Substitutions in a minibinder against a RadC-like JAB domain-containing protein

The target is a RadC-like JAB domain-containing protein from Intrasporangiaceae.

Target sequence: MTFENLPQNFRDLSLDDPVLRGDAVDLFVGLADRENGCLSVVLLDADHRALQPIVIGDMGPAIPESVRYVLRTLLEETRPPAVVITLGRDGSPLFTDTDRAVHQVAVDTCRELDITLLGTYVATEHCVRELPDHLRLAS

Starting binder sequence: MRFVLTVDSPRPYTPEEEAAVRRQLAEVGLYEVRFSREGLSATVPSVPAEVLPKVMIDLPGVLVMIRIRPRR

Computed backbone of the complex, before any changes:
């Protein structure tokens, strides 16, 4: 599945559907983006439809403090109703401590800015996986 | 460090869509736009975190992607 195969009516579809949301991440975050390291942010409207997919590429290994800076700067200015956030990386599809730290940064930033986070994903060579919401366990 | 910002479309741009993208990029100060394999690209003259939030590209019926990466 590639970005060129995006359905013409995609902008009208809600990303509340977790299957569609995962497929969208898979389309937006290409294999080269994953290999080189990237942070993807999809800005959503109030109905959770895609307004603007953004990929910040060639980042190498993720640094959680750098991710925090980028997310805060972008989201403070844009203030979207909702987002989908993806860490593209090489390596194992198994979640790492860095993946969990990036997820926590995304959760904290969205909460502080009153933005709905629909999901945080890790995209590796062979799959796209959603990080579990550990905050549900603590609430 | 210099960065390249690319507006990527899932299908070839029409002349009207290309003109609209160039106009919208010019509104945020990105004037020297070149066509590349990856789409319509411009060199970012300032810190990407200050430019990226201002780049919102709206084309009727088309979802475009914004990519930004360091110039290598």
């Amino acid at each position: 599945m590639t970005f060129e195969n995006l359905p013409q009516n995609f902008r009208d579809l809600s990303l509340d559907d977790p299957v569609l949301r995962g497929d969208a991440v898979d389309l937006f975050v290409g294999l080269a983006d994953r290999e080189n390291g990237c942070l993807s942010v999809v800005l959503l409207d109030a109905d959770h439809r895609a307004l603007q997919p953004i990929v910040i590429g060639d980042m190498g290994p993720a640094i959680p403090e750098s991710v925090r800076y980028v997310l805060r700067t972008l989201l403070e200015e844009t203030r979207p109703p909702a987002v989908v956030i993806t860490l593209g990386r090489d390596g194992s599809p198994l979640f790492t401590d860095t993946d969990r730290a990036v997820h926590q940064v995304a959760v904290d930033t969205c909460r502080e800015l009153d933005i709905t986070l629909l999901g945080t994903y890790v995209a590796t060579e062979h799959c796209v996986r959603e990080l579990p919401d550990h905050l549900r366990l603590a609430s | 460090m210099r960065f390249v910002l690319t507006v990527d479309s899932p299908r070839p741009y029409t002349p009207e869509e290309e003109a609209a993208v160039r106009r919208q990029l010019a509104e945020v100060g990105l004037y020297e736009v070149r066509f590349s394999r990856e789409g319509l690209s411009a060199t970012v003259p300032s810190v990407p975190a200050e430019v990226l939030p201002k780049v919102m590209i709206d084309l009727p019926g088309v979802l475009v992607m914004i990519r930004i990466r360091p110039r290598r």

All structures and changes in binding described here are computational predictions, and none has been checked by measurement.

Predicted affinity after L63→E + R69→Y stands far below that of the parent, here the starting design. The variant cannot be placed reliably on the target. In the parent, the binder's loop residue L63 nestles among target L6, F10, R11, F28, A50 and P53, while its R69, on the third strand, only brushes target G57 and D58. Putting a carboxylate into that largely hydrophobic pocket is the likelier cause, though neither substitution is tested alone.

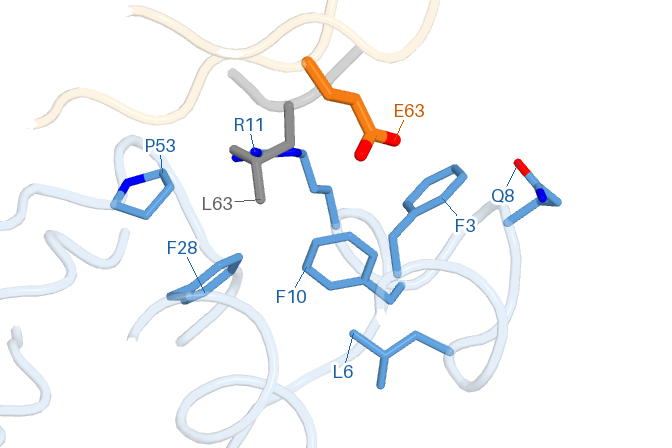
L63→E among target L6, F10, R11, F28 and P53, with the old side chain gray, the new one orange and target residues blue. Throughout, dashed lines are the polar contacts of just the one model drawn; only those that persist from model to model count as bonds in the text.

If D8→E + I66→R were made, binding is predicted to be severely compromised. Again no dependable pose emerges. In the parent, binder D8 on the first strand rests against target F3. Binder I66 on the third strand lies against target Q52 and pairs its backbone with target P53 and V55. Trading a strand-favoring isoleucine for a long, charged arginine may unsettle that pairing, but D8→E could contribute too.

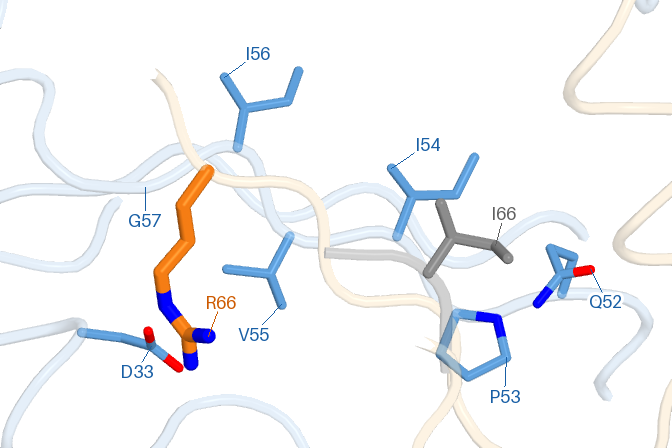
I66→R, with the variant laid onto the parent's pose, near target D33 and Q52 through G57.

With M1→E + M65→S, the binder is predicted to grip the target far better. Binder position 1 has no lasting contact in either form. On the third strand, M65 packs against target F3, F28 and P53, whereas the small serine only grazes target Q52 and P53. Elsewhere, binder K54 gains contact with target E77, while binder D8, A49 and L52 lose contact with target F3, Y69 and I54, respectively. These mostly lost contacts do not explain the gain, and neither substitution can be credited alone. This variant becomes the parent.

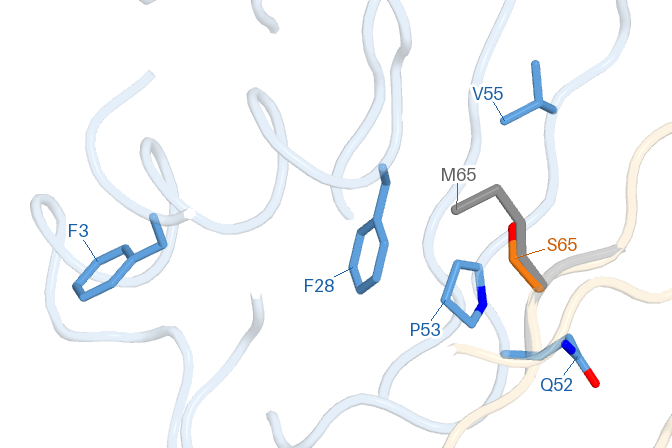
M65→S beside target F3, F28, Q52, P53 and V55.

The modelled interaction between the target and the V62→M + S65→E variant suffers greatly. Binder loop position 62 keeps its backbone hydrogen bond to target R11. Binder E65 reaches target F3, F28, P53 and V55, and binder D8 and L52 also gain packing, although its K54 leaves target E77. More contact is evidently not enough. One reading is that the glutamate gives up water to sit among nonpolar groups without finding a polar partner, but the methionine may share the blame.

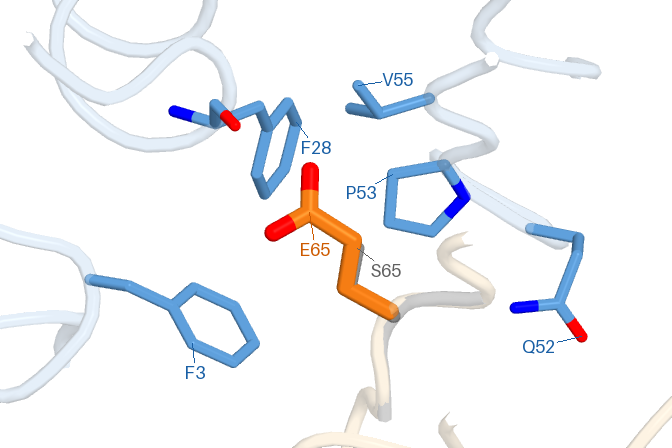
S65→E beside target F3, F28, Q52, P53 and V55.

With D58→H + I66→R, the binder is expected to bind the target less avidly. The binder's loop residue D58 forms a salt bridge with target R11, while histidine makes no persistent contact. Binder R66 preserves the backbone pairing, lies against target Q52 and I54, and hydrogen bonds to that Q52. However, binder V64 loses its backbone hydrogen bond to the same glutamine, and binder R67 loses its salt bridge with target D33. The polar losses plausibly outweigh the new bond and some added packing elsewhere.

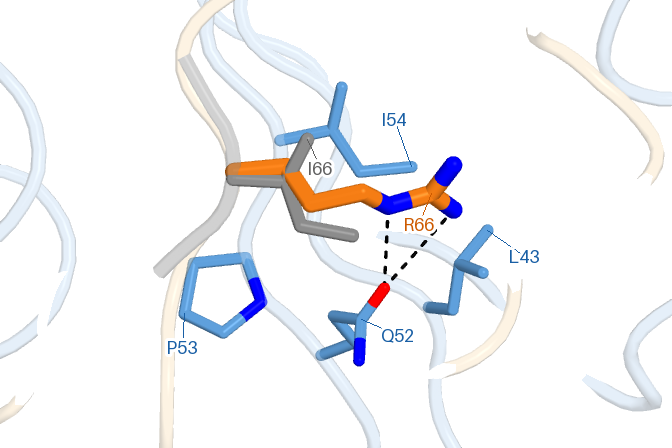
I66→R beside target L43, Q52, P53 and I54.

It seems from the predictions that L59→V + I68→V, when placed in the parent, is strongly unfavorable to binding. The backbone hydrogen bonds survive, from binder loop position 59 to target R11 and from binder strand position 68 to target V55 and G57. Valine at 68, one carbon smaller, no longer reaches target I56. Contacts along the binder's second helix also shift, with A49 and L52 gaining packing and K54 losing it. The strand may need side-chain packing as well as backbone pairing, though the effect of L59→V is not separated.

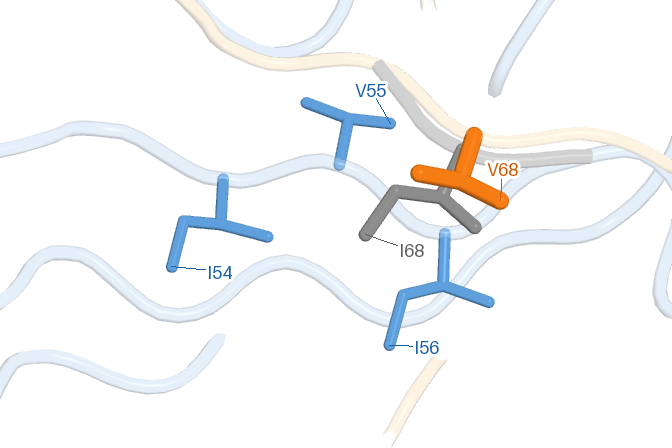
I68→V beside target I54, V55 and I56.

Computed affinity after I57→V + I66→V falls far below that of the parent. No reliable pose is found. In the parent both binder residues engage target Q52, loop residue I57 through a backbone hydrogen bond and I66 through packing alongside its strand pairing. Each substitution removes just one carbon, which suggests a closely fitted region, although the contacts cannot show which loss matters.

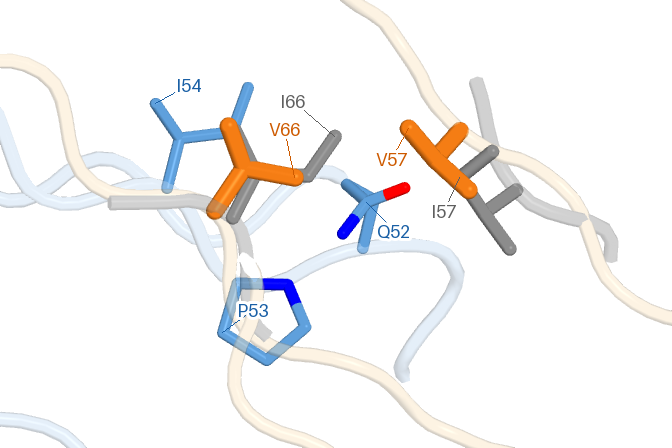
I57→V + I66→V near target Q52, P53 and I54.

If the binder carried P53→N + V62→W, its modelled binding would probably be badly compromised. This variant also lacks a trustworthy pose. In the parent, the binder's P53 sits in its second helix against target L74 and E77, and its V62 backbone bonds to target R11. Asparagine would replace a compact nonpolar contact with a polar one, and tryptophan may be too bulky for the loop. Either could account for the result.

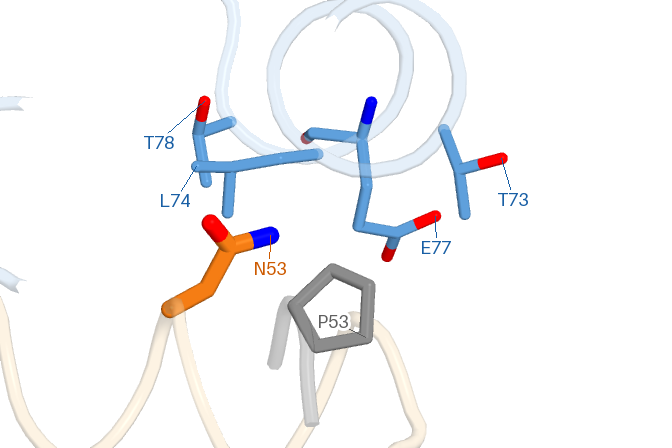
Binder P53→N, with the variant laid onto the parent's pose, near target T73, L74, E77 and T78.

With L59→K + V62→I, the binder's predicted grip on the target is far worse. Both loop positions lose their backbone hydrogen bonds to target R11: binder K59 has no stable contact, and binder I62 merely skims the arginine. A lysine may be repelled by that positive charge, or the new side chains may reshape the loop. Even contacts made by the backbone can be lost when side chains change.

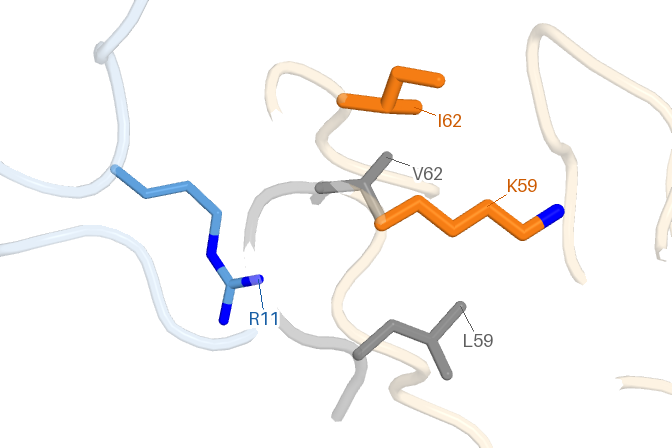
L59→K + V62→I around target R11.

The computed interaction between the target and the M56→F + V62→L variant suffers heavily. The binder's loop residue M56 lies against target L43 and Q52, whereas phenylalanine meets target L51 and Q52. Binder L62 retains the backbone bond to target R11. A rigid ring may fit poorly where a flexible methionine can bend into place, but this modest change in contacts does not clearly explain so large a drop.

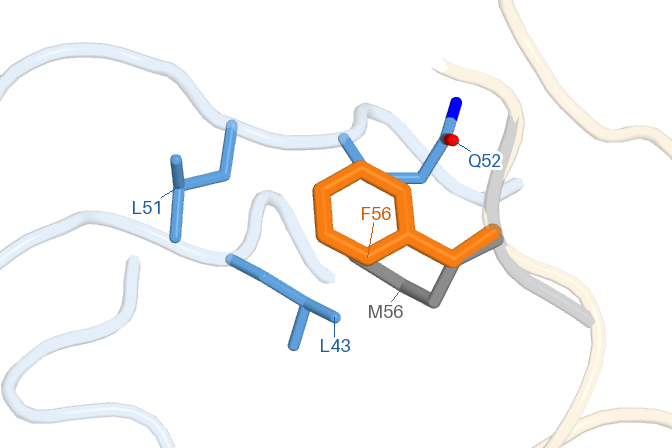
M56→F beside target L43, L51 and Q52.

With P45→E + S65→R, the binder may well bind the target more avidly, according to the prediction. Binder loop position 45 makes no lasting contact before or after. Where the serine hardly reaches the target, binder R65 stretches across target F3, F28, P53 and V55 and hydrogen bonds to the backbone of that F28. Binder D8 and L40 gain packing on target F3 and E4, respectively, and binder K54 gains a salt bridge with target E77, while the one between binder R67 and target D33 is lost. Arginine plausibly suits this site because its aliphatic stem covers the nonpolar patch while its tip finds a polar partner, although P45→E may also help. This variant becomes the parent.

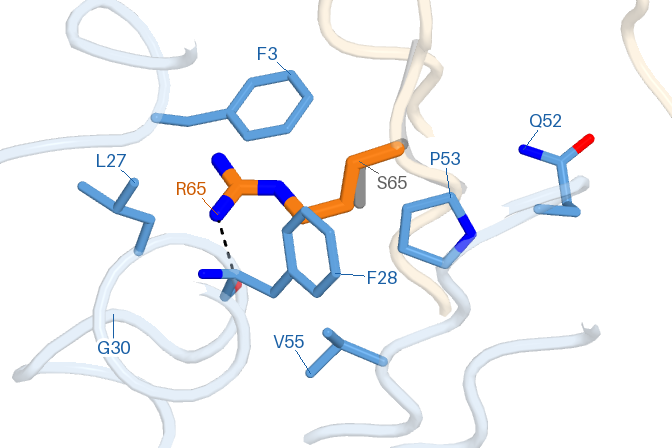
S65→R among target F3, L27, F28, G30, P53 and V55.

In the new parent, K54→R + I57→Q appears highly unfavorable to predicted binding. On the binder's second helix, K54 packs and forms a salt bridge with target E77, but arginine holds no steady contact despite having the same charge. Binder position 57 trades its backbone bond to target Q52 for a hydrogen bond to the backbone of target E77. Binder P53 also leaves target L74, and binder M56 leaves target L43 and Q52, suggesting that this whole stretch is displaced.

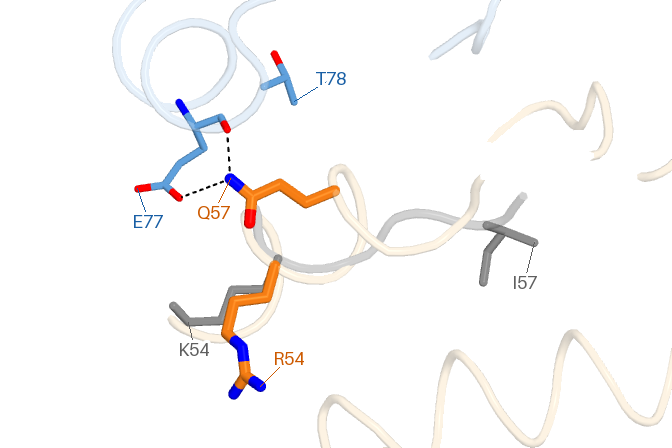
K54→R + I57→Q near target E77 and T78, with the parent laid onto the variant's pose.

Modelled affinity after L40→M + L59→R stands far below that of the parent. Both binder loop positions keep their contacts, 40 packing against target E4 and 59 bonding through its backbone to target R11. Only the salt bridge from binder K54 to target E77 disappears, so the contacts explain little. A second arginine near target R11 may be costly. Valine, lysine and arginine at binder position 59 all occur in much poorer variants, which hints that leucine matters there, though each comes with another substitution.

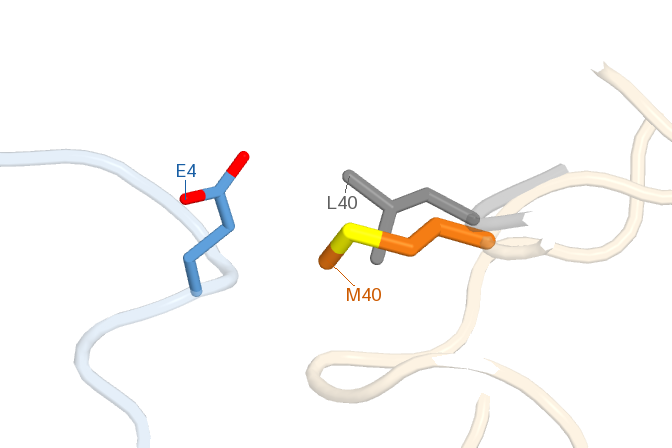
L40→M beside target E4.

If the binder carried D58→E + V62→D, predicted binding would be essentially untouched. Binder E58 loses the salt bridge with target R11, and binder D62 loses the backbone bond, only brushing target Q8 and R11. Binder P10 gains contact with target E4. Meanwhile binder K54 loses its salt bridge, and binder M56 and L63 lose packing on target L43 and R11, respectively. Two acidic residues near the target's arginine might compensate through longer-range attraction, but the contacts do not establish this. None of the lost interactions seems indispensable. The parent is kept.

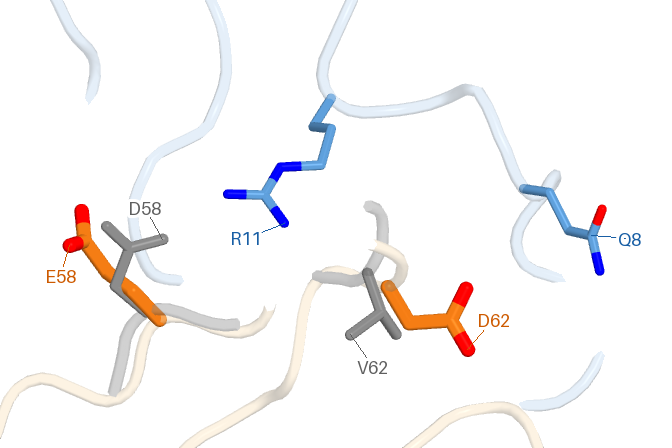
Binder D58→E + V62→D near target Q8 and R11.

With R65→P + I68→L, the binder is expected to grip the target far worse. Binder P65 still touches target F3, F28 and P53, but loses target V55 and the hydrogen bond to target F28. Binder L68 keeps both the strand pairing and the packing on target I56. Binder R67 now bonds to the backbone of target F28 and forms a salt bridge with target D33, while binder D8, L40 and P53 each lose packing. Proline has no backbone NH and fits strands poorly, making it the likelier culprit, though leucine's different shape may matter too.

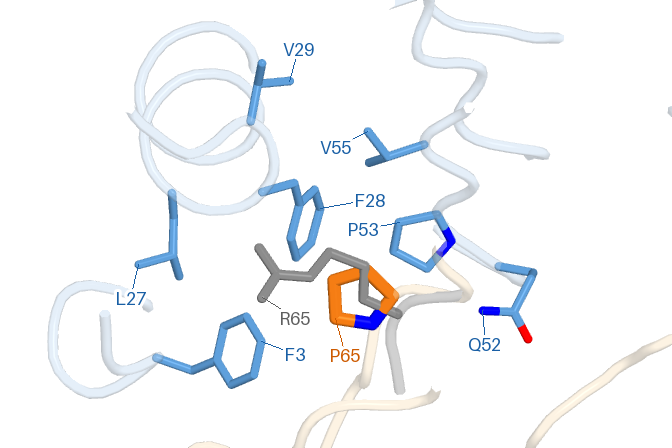
R65→P among target F3, F28, Q52, P53 and V55.

The predicted interaction between the target and the A20→E + R69→T variant is largely unaffected. Position 20, on the binder's first helix, makes no sustained contact in either form. On the third strand, binder R69 rests against target D58, while threonine rests against target G57. Swapping one contact for its neighbor appears to cost little, and the parent is kept.

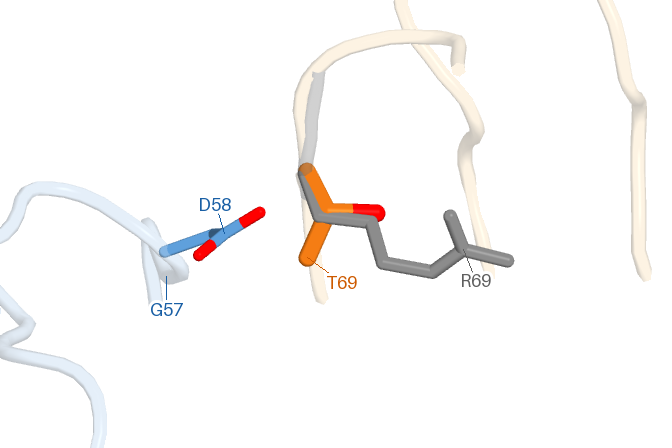
R69→T beside target G57 and D58.

The best design overall carries M1→E + P45→E + M65→R relative to the start, with position 65 reached by way of serine. It is predicted to bind far better than the starting design, and its interface is modelled with confidence.

Final binder sequence: ERFVLTVDSPRPYTPEEEAAVRRQLAEVGLYEVRFSREGLSATVESVPAEVLPKVMIDLPGVLVRIRIRPRR

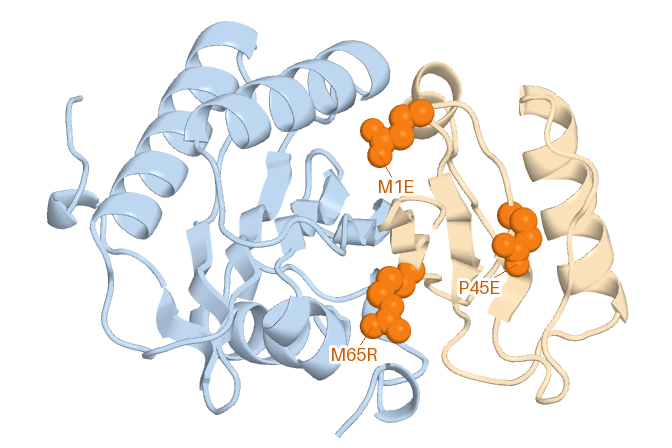
The whole final complex, with the target pale blue, the binder pale orange and the side chains that differ from the start as orange spheres.

The predictions favor a binder whose third strand pairs with the backbone of target P53, V55 and G57, with isoleucines at binder positions 66 and 68 covering target Q52, I54 and I56. At binder position 65 they favor arginine, which combines packing on target F3 and F28 with a hydrogen bond to the target's backbone. Designs with methionine, glutamate or proline there reach the same patch without that bond and fare worse. In the binder's preceding loop, the favored design keeps L63 in the hydrophobic pocket, along with M56, I57 and L59, and offers backbone hydrogen bonds to target R11 and Q52. On the second helix it keeps binder P53 and K54 facing the target helix that bears L74 and E77.

The predictions tolerate the paired changes at binder positions 20 and 69, and acidic residues at 58 and 62. They argue against a negative charge at binder position 63 or 65, a positive charge at 59 or 66, larger hydrophobic residues at 56 or 62, proline in the pairing strand, and shortening the interface isoleucines to valine. Because every variant changes two positions at once, each of these single-position preferences remains an inference.